The target is a DUF2267 domain-containing protein from Bradyrhizobium. Its binding site is mostly helical, a strip of small and hydrophobic side chains with acidic residues along the edges.

Target sequence: MSDEQAWDATATADELVEALKPLFADQAPEVVGAVLGQLLAVMVAGHCPELRDEAMKLVIDMARDLVPVEVEQLIEQGRVGEEWRGTKQ

The starting design is a 65-residue minibinder: MSEKERKKIIFRGILKFYIIITPVMELKREIEAEYGPDSEEGKKLFKKEAKELIKEGKEEIKDLD

Computed backbone of the complex, before any changes:
Amino acid sequence: MSDEQAWDATATADELVEALKPLFADQAPEVVGAVLGQLLAVMVAGHCPELRDEAMKLVIDMARDLVPVEVEQLIEQGRVGEEWRGTKQ
Amino acid sequence: MSEKERKKIIFRGILKFYIIITPVMELKREIEAEYGPDSEEGKKLFKKEAKELIKEGKEEIKDLD
């Protein structure tokens, strides 16, 4: 995979996430969590058994890396206060 | 600023996914072409070789940070 292909895939992922966000806007947190859990399970089940642990870990690790970035965006947008950073996160 | 950092994280995640997943998918195709999709010998070889490829890929992705 070239850097150009990877940047194109990145842009595609971003566009899909932005298209999905309105679908979740008025849903309860436990419902959103269940949808994300099920979608992850569907994706992982599509891989052979040998890959499943790594496929899941790769997605979860990316989410962990993204959480601080999403928190800073909420603060910059004025949607939450700076206390939303928490401690040692 | 945060959009730029988000895209970098996603970009690296996509590369890590490709580096881990793709060699194993190619190994499966090669083994099935040689042994057939239902060969027990082929399946045993795949499980063994896939573990080694995953280990190598995990070492490789450490350089992406």
């Amino acid at each position: 995979m070239s850097d150009e292909q990877a940047w194109d895939a990145t842009a595609t992922a971003d566009e899909l996430v932005e298209a999905l966000k309105p679908l979740f806007a008025d849903q309860a947190p436990e419902v959103v969590g269940a949808v994300l859990g099920q979608l992850l399970a569907v994706m992982v089940a599509g891989h052979c058994p040998e890959l499943r642990d790594e496929a899941m870990k790769l997605v979860i690790d990316m989410a962990r890396d993204l959480v601080p970035v999403e928190v800073e965006q909420l603060i910059e947008q004025g949607r939450v206060g700076e206390e939303w950073r928490g401690t040692k996160q | 600023m945060s959009e730029k950092e988000r895209k970098k994280i996603i970009f690296r995640g996509i590369l890590k996914f490709y580096i881990i997943i793709t060699p194993v998918m190619e190994l499966k195709r090669e083994i099935e072409a040689e042994y057939g999709p239902d060969s027990e010998e082929g399946k045993k070889l795949f499980k063994k070789e896939a573990k080694e490829l995953i280990k190598e890929g995990k070492e490789e992705i450490k350089d992406l940070d």

The binder lays its first helix along the strip, while its second helix reaches the region around target E50 and E54. All structures and outcomes described here are predicted by a model, not measured in experiments. Residues belong to the binder unless marked as the target's.

The first candidate is S2D+F46L. S2 grazes target V69, Q73 and E76, and F46, in the second helix, rests on target C48 and E50. Predicted affinity is about unchanged, and the starting design stays. D2 brings a like charge near target E76 and L46 keeps only target E50, suggesting that both positions have some latitude.

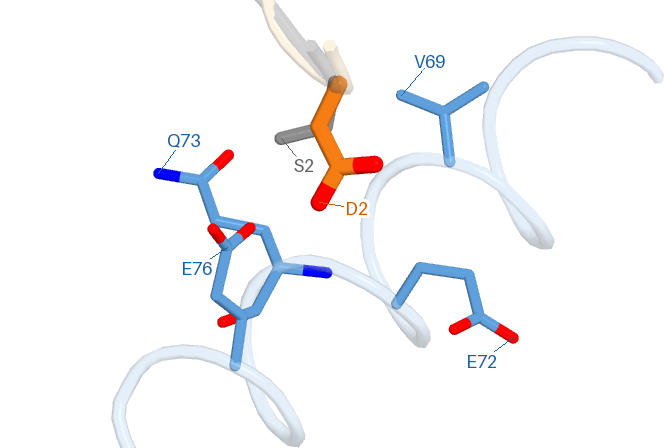
S2D near target V69, Q73 and E76, with the old side chain gray, the new one orange and target residues blue. The close-ups each come from a single predicted structure, whose polar contacts are dashed; some don't hold up in repeat predictions, and the text doesn't count them.

R6P+K47Q replaces an arginine that lies against target L66, forms a salt bridge with target E70 and hydrogen-bonds to target Q73, along with a lysine touching target E50. The result is a predicted loss. P6 meets only target V69, and Q47 hardly reaches its partner. Proline cannot supply arginine's polar bonds and may also disturb the helix.

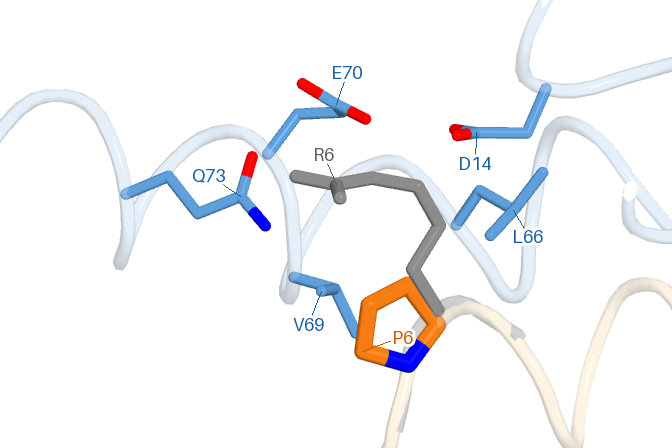
R6P beside target L66, V69, E70 and Q73.

R6H+I54Y changes the same arginine and a second-helix isoleucine resting on target L51 and E54. Predicted affinity is lower. H6 hydrogen-bonds to target E70 and Y54 to target E54, but these bonds perhaps fail to repay the lost salt bridge and the reduced packing on target E50 and L51.

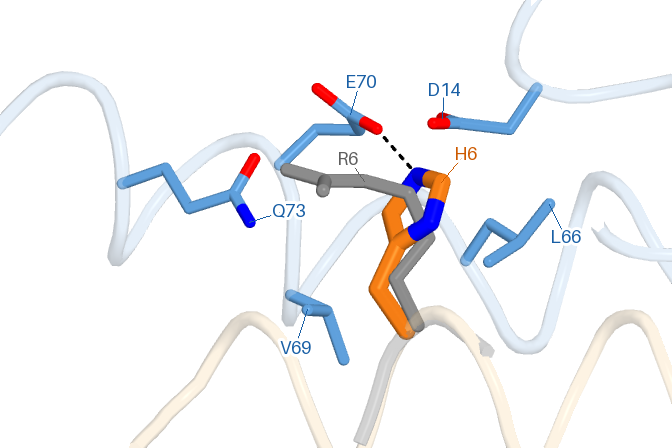
R6H with target L66, V69, E70 and Q73.

In I10V+M25Y, both on the first helix, the old isoleucine touches target T10 and L66, while the methionine has no lasting partner. This candidate is more likely to bind, by the model, and becomes the best design so far. V10 keeps the same neighbors. Y25 settles against target H47, C48 and L51, hydrogen-bonding to the histidine and to the cysteine's backbone. That new anchor is the likelier cause, although neither swap is tested alone.

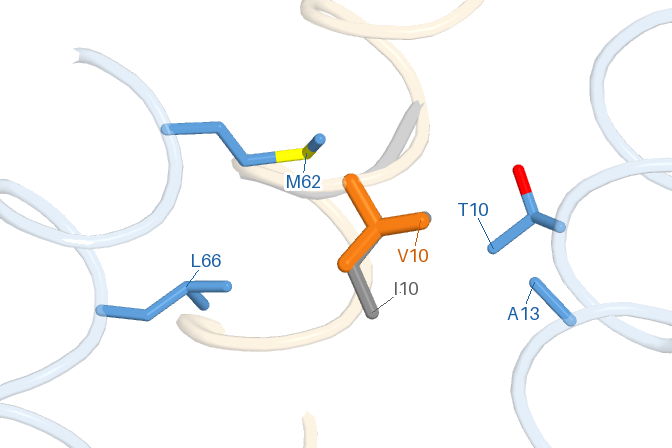
I10V among target T10, A13, M62 and L66.

V10I+F11K+Y25M+K43I reverses both of those swaps, replaces F11, which sits on target A6 and W7, and alters K43, which has no stable contact. Predicted affinity falls. K11 gains a salt bridge to target D3, but M25 holds nothing, so losing the tyrosine anchor probably outweighs the new charge pair.

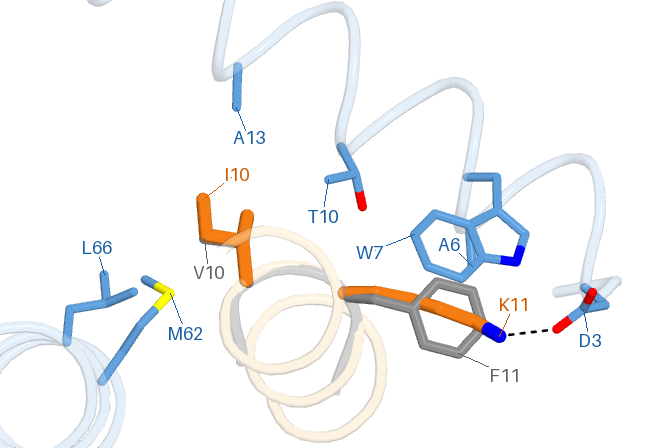
F11K and V10I facing target D3, A6, W7, T10 and L66.

R6W+I9F+F11W+A50Y places large rings where R6 meets target L66 and E70, I9 meets target D65 and L66, F11 meets target A6 and W7, and A50 meets target E50. The model finds this candidate less likely to bind. Every ring finds a surface, and W11 hydrogen-bonds to the backbone of target D3. W6, however, gives up the salt bridge, which added bulk may not replace.

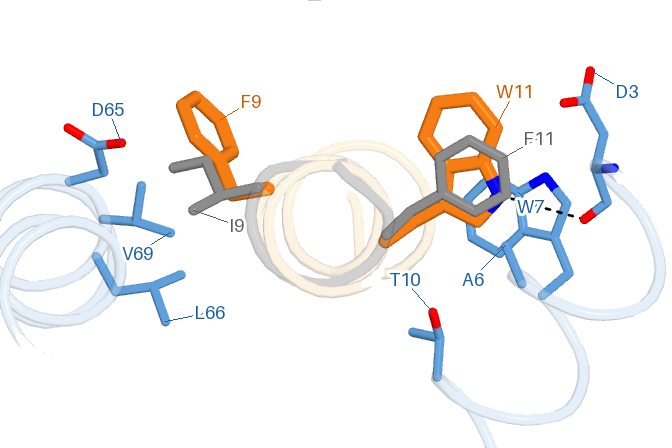
F11W and I9F with target D3, W7, L66 and V69.

Next comes E5D+I14R+F17W+Y25F. Besides the Y25 anchor, it alters E5 on target V69, I14 on target M1, A9 and T10, and F17 on target A55, L58 and V59. The predicted loss is large. R14 puts a charge against nonpolar target A6 and A9, W17 shifts toward target M43 and H47, and F25 makes no hydrogen bonds. Any of these could be costly.

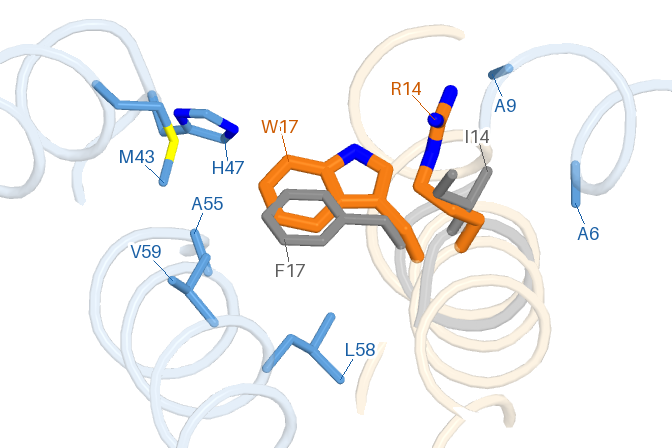
F17W and I14R against target A6, A9, M43, H47, A55 and L58.

R6K+F46L swaps the arginine paired with target E70 and the phenylalanine on target C48 and E50. Predicted affinity holds about level, and the swaps are not kept. K6 preserves the salt bridge and hydrogen-bonds to target Q73, despite the like charge of target K21 nearby, so a long positive side chain seems sufficient here. L46 loses steady contact at little apparent cost.

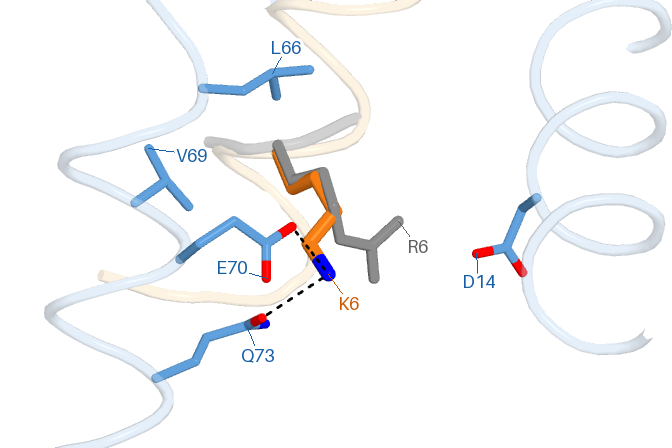
R6K near target L66, E70 and Q73.

In L15F+Y18R+F46L+I61V, F46 changes again, together with L15 on target M1 and A6, Y18, which hydrogen-bonds to the backbone of target M1, and I61, which skims target L58. Predicted affinity is lower. F15 makes only glancing contact, R18 lacks the hydrogen bond, and V61 has no partner. A looser hold on the target's N-terminus is a plausible cause.

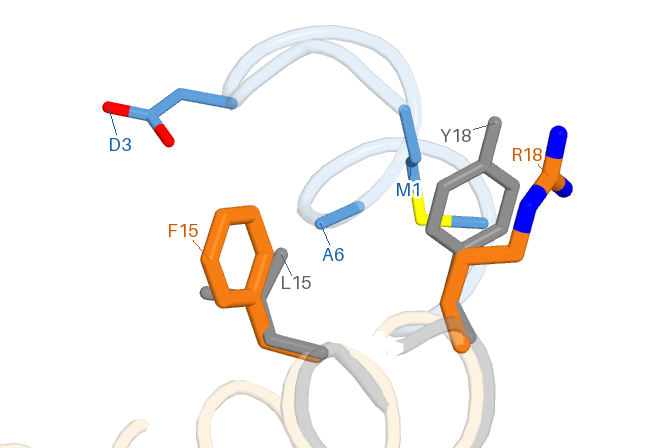
Y18R and L15F beside target M1, D3 and A6.

F11M+I54V+K58H+I61L involves F11 on target A6 and W7, I54 on target E50 and L51, the salt bridge from K58 to target E54, and the marginal I61. It brings a predicted loss. M11 still packs in place, but V54 moves to target E54 and H58 offers that glutamate a hydrogen bond instead of a charge pair. The second helix may therefore grip less well.

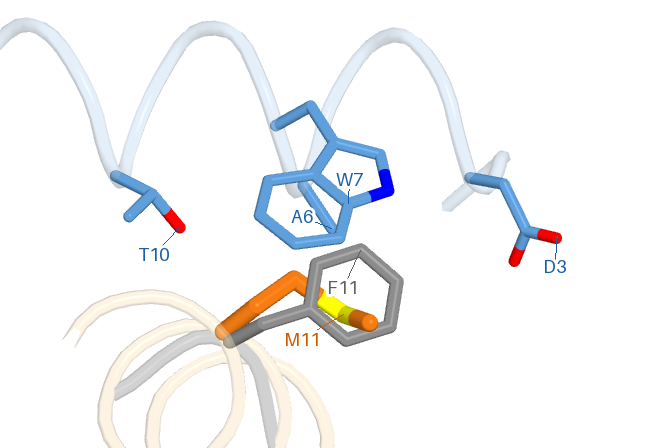
F11M with target D3, A6, W7 and T10.

K7L+F11R+G13T+I21F runs along the first helix. K7 touches target T10, F11 covers target A6 and W7, G13 scarcely reaches target M62, and I21 lies on target H47 and L51. Predicted affinity is higher, and these swaps join I10V+M25Y in the best design so far. L7 extends to target D14, while R11 retains the packing and adds a salt bridge to target D3. T13 fills space against target L58 and M62, and F21 spreads onto target E54 and A55. The unchanged R12 also pairs with target D65. Fuller packing and charge pairing along the acidic edge probably both help, though their shares cannot be separated.

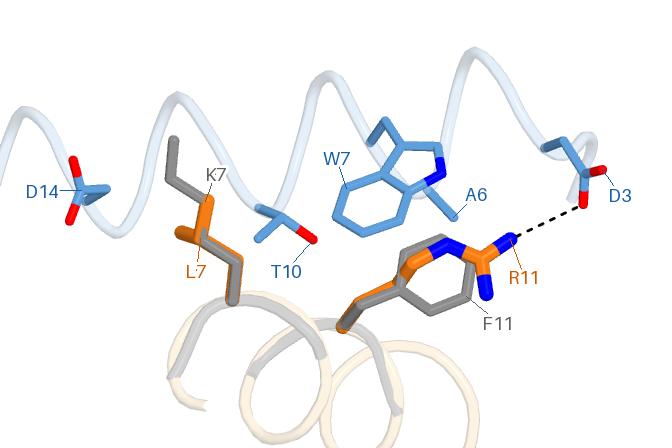
F11R and K7L facing target D3, W7, T10 and D14.

R11K+I14L+Y18L+D38E changes the new partner of target D3, I14 on target M1, A9 and T10, Y18 on target M1, and a loop residue with no stable contact. There is essentially no predicted change, so the best design so far stands. K11 keeps the salt bridge, L14 still covers target A9 and T10, and L18 finds target Q5 and A6. Preserving charge and hydrophobic bulk appears to be enough.

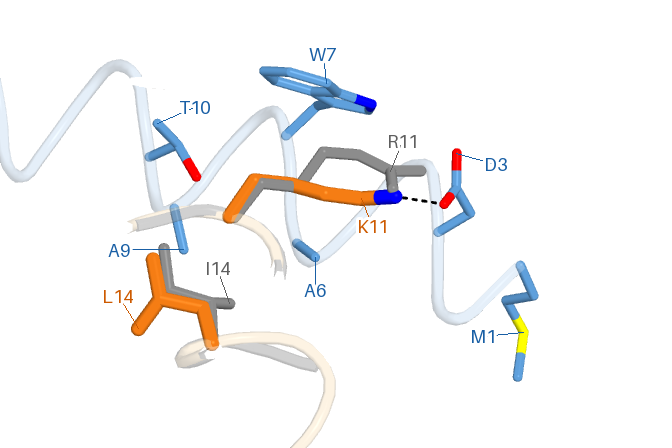
R11K and I14L with target D3, W7, A9 and T10.

I14K+L15T+Y18F+K47A alters the cluster of I14, L15 and Y18 around target M1, plus a lysine that brushes target E50. By the model, this candidate is far less likely to bind. It cannot be placed reliably on the target, so its contacts are unknown. A charge at position 14 and a smaller, polar residue at 15 would be expected to suit this largely nonpolar patch poorly.

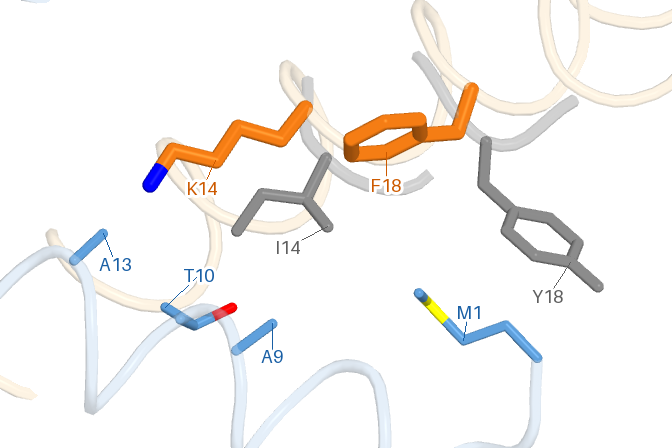
I14K and Y18F, laid onto the earlier design's pose, near target M1, A9, T10 and A13.

In E5M+R11K+F17L+F21M, E5 starts on target V69 and R11 on target D3, while the two rings cover a stretch from target H47 to V59. Predicted affinity drops. M5 and K11 keep those partners, but L17 retains only target L58, M21 loses target E54, and Y25 lets go of target C48. The rings likely fill this surface better than their aliphatic replacements.

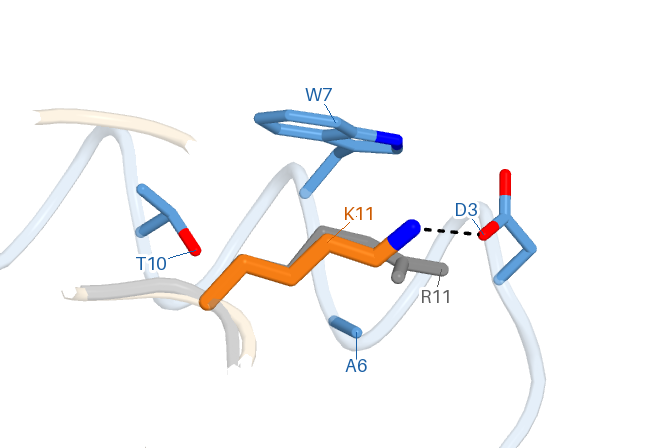
R11K beside target D3, A6, W7 and T10.

R11M+L15F+K16R+Y25F replaces the arginine paired with target D3, L15 on target M1 and A6, K16 on target L58, and the tyrosine bonded to target H47 and C48. A large predicted loss follows. F15 and R16 keep their neighbors, whereas M11 forms no salt bridge and F25 has no lasting contact. The missing charge and hydroxyl are the likeliest explanations.

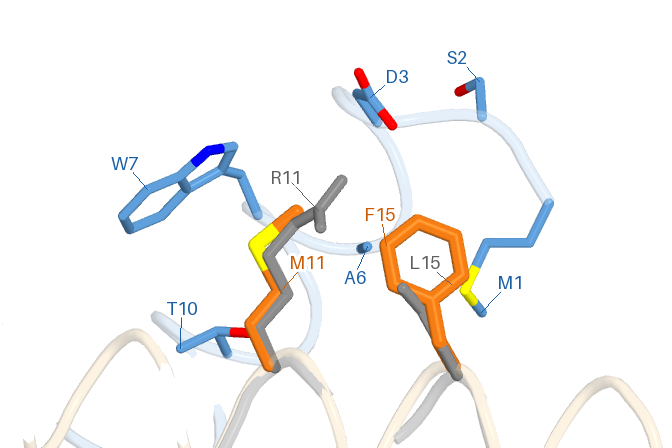
R11M and L15F with target M1, D3, A6 and W7.

R6S+T13I+K16W+K58H returns to R6, which now pairs with target D14 while contacting target L66 and Q73. T13 and K16 both touch target L58, and K58 pairs with target E54. Predicted affinity is much lower. I13 and W16 keep the same partners, but S6 hardly reaches the target and H58 trades its salt bridge for a hydrogen bond. Removing charge pairs at both ends of the site probably does the damage.

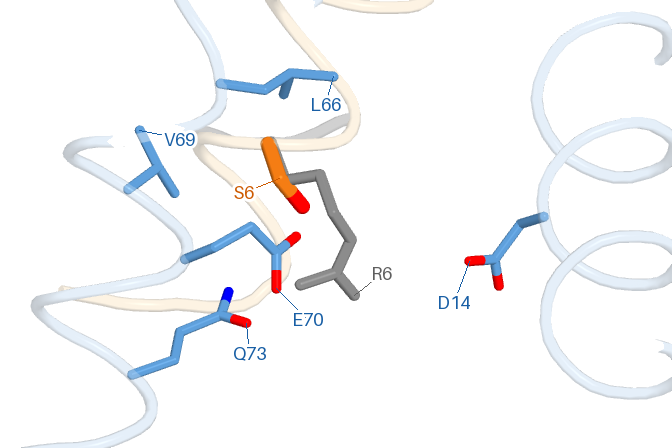
R6S near target D14, L66, V69 and Q73.

I14M+F17Y exchanges the isoleucine on target M1, A9 and T10 and the phenylalanine on target A55, L58 and V59. The candidate is less likely to bind, by the model. M14 holds only target A9, and Y17 lies on target H47 and L58, leaving target A55 and V59. Shape seems to matter at both positions, and a hydroxyl may be unwelcome on the nonpolar surface under position 17.

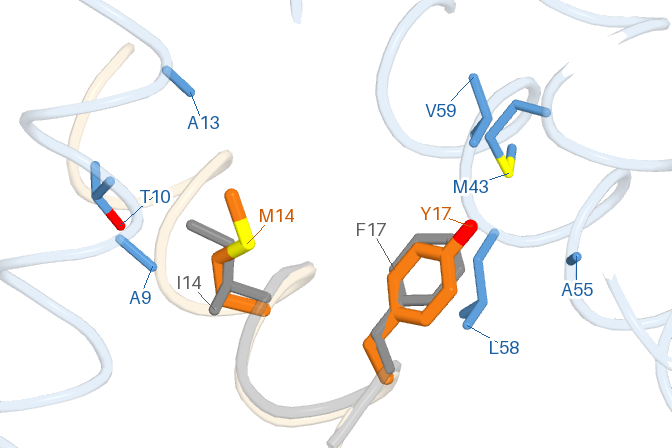
F17Y and I14M among target A9, T10, A55, L58 and V59.

In V10I+L15K+F17I+K47Y, the same F17 changes along with V10 on target T10 and M62, L15 on target M1 and A6, and K47 at the fringe of target E50. The model predicts a large loss. I10 adds target L66 and Y47 rests on target E50, but K15 leaves target M1 and I17 only grazes target L58. The packing lost at positions 15 and 17 presumably dominates.

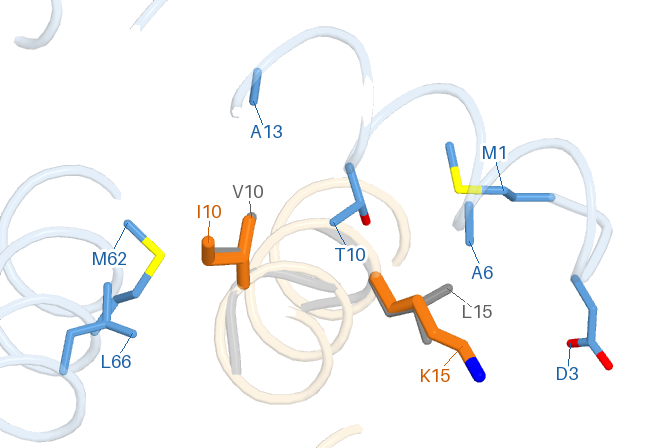
V10I and L15K with target M1, A6, T10, M62 and L66.

I14V+F21Y shortens the isoleucine on target M1, A9 and T10 and adds a hydroxyl to the ring on target H47, L51, E54 and A55. Predicted affinity is far lower. V14 keeps only target M1, and Y21 only target L51. Both swaps are chemically modest, which suggests a close fit at one or both positions.

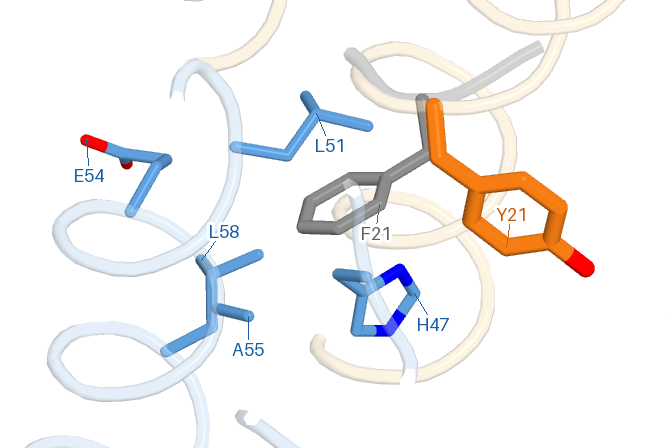
F21Y against target H47, L51, E54 and A55.

The best design overall is K7L+I10V+F11R+G13T+I21F+M25Y. Its predicted affinity is far higher than that of the starting design, and the model is confident in its interface.

Final sequence: MSEKERLKIVRRTILKFYIIFTPVYELKREIEAEYGPDSEEGKKLFKKEAKELIKEGKEEIKDLD

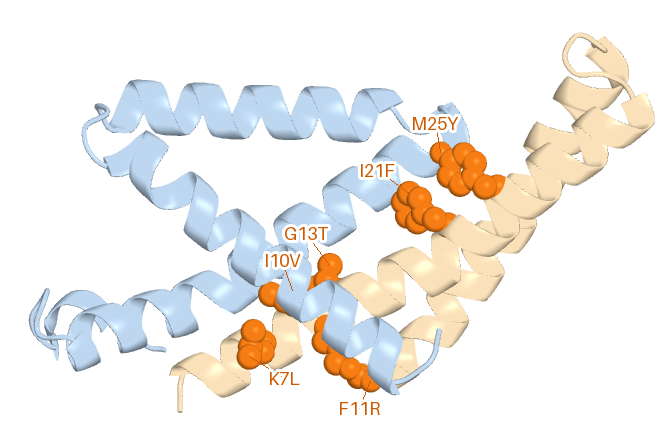
The whole final complex, with the target pale blue, the binder pale orange and the side chains that differ from the start as orange spheres.

Because the swaps always come in groups, preferences at single positions are inferences. The predictions favor a first helix with a closely fitted hydrophobic face: isoleucine or leucine at 14 over target A9 and T10, leucine at 15 by target M1 and A6, and phenylalanines at 17 and 21 across target L51, A55 and L58. Leucine at 7, valine at 10 and threonine at 13 complete that face, and tyrosine at 25 anchors its end through hydrogen bonds to target H47 and C48.

Around this core, the predictions favor long positive side chains: arginine or lysine at 6 for target D14 or E70, either one at 11 for target D3, and lysine at 58 for target E54. Positions 2, 38 and 46 appear tolerant of the swaps tried. By the model, the things to avoid are charge at 14 or 15, other ring types or aliphatic residues at 17 and 21, loss of the hydroxyl at 25, and removal of the salt bridges along the target's acidic edge.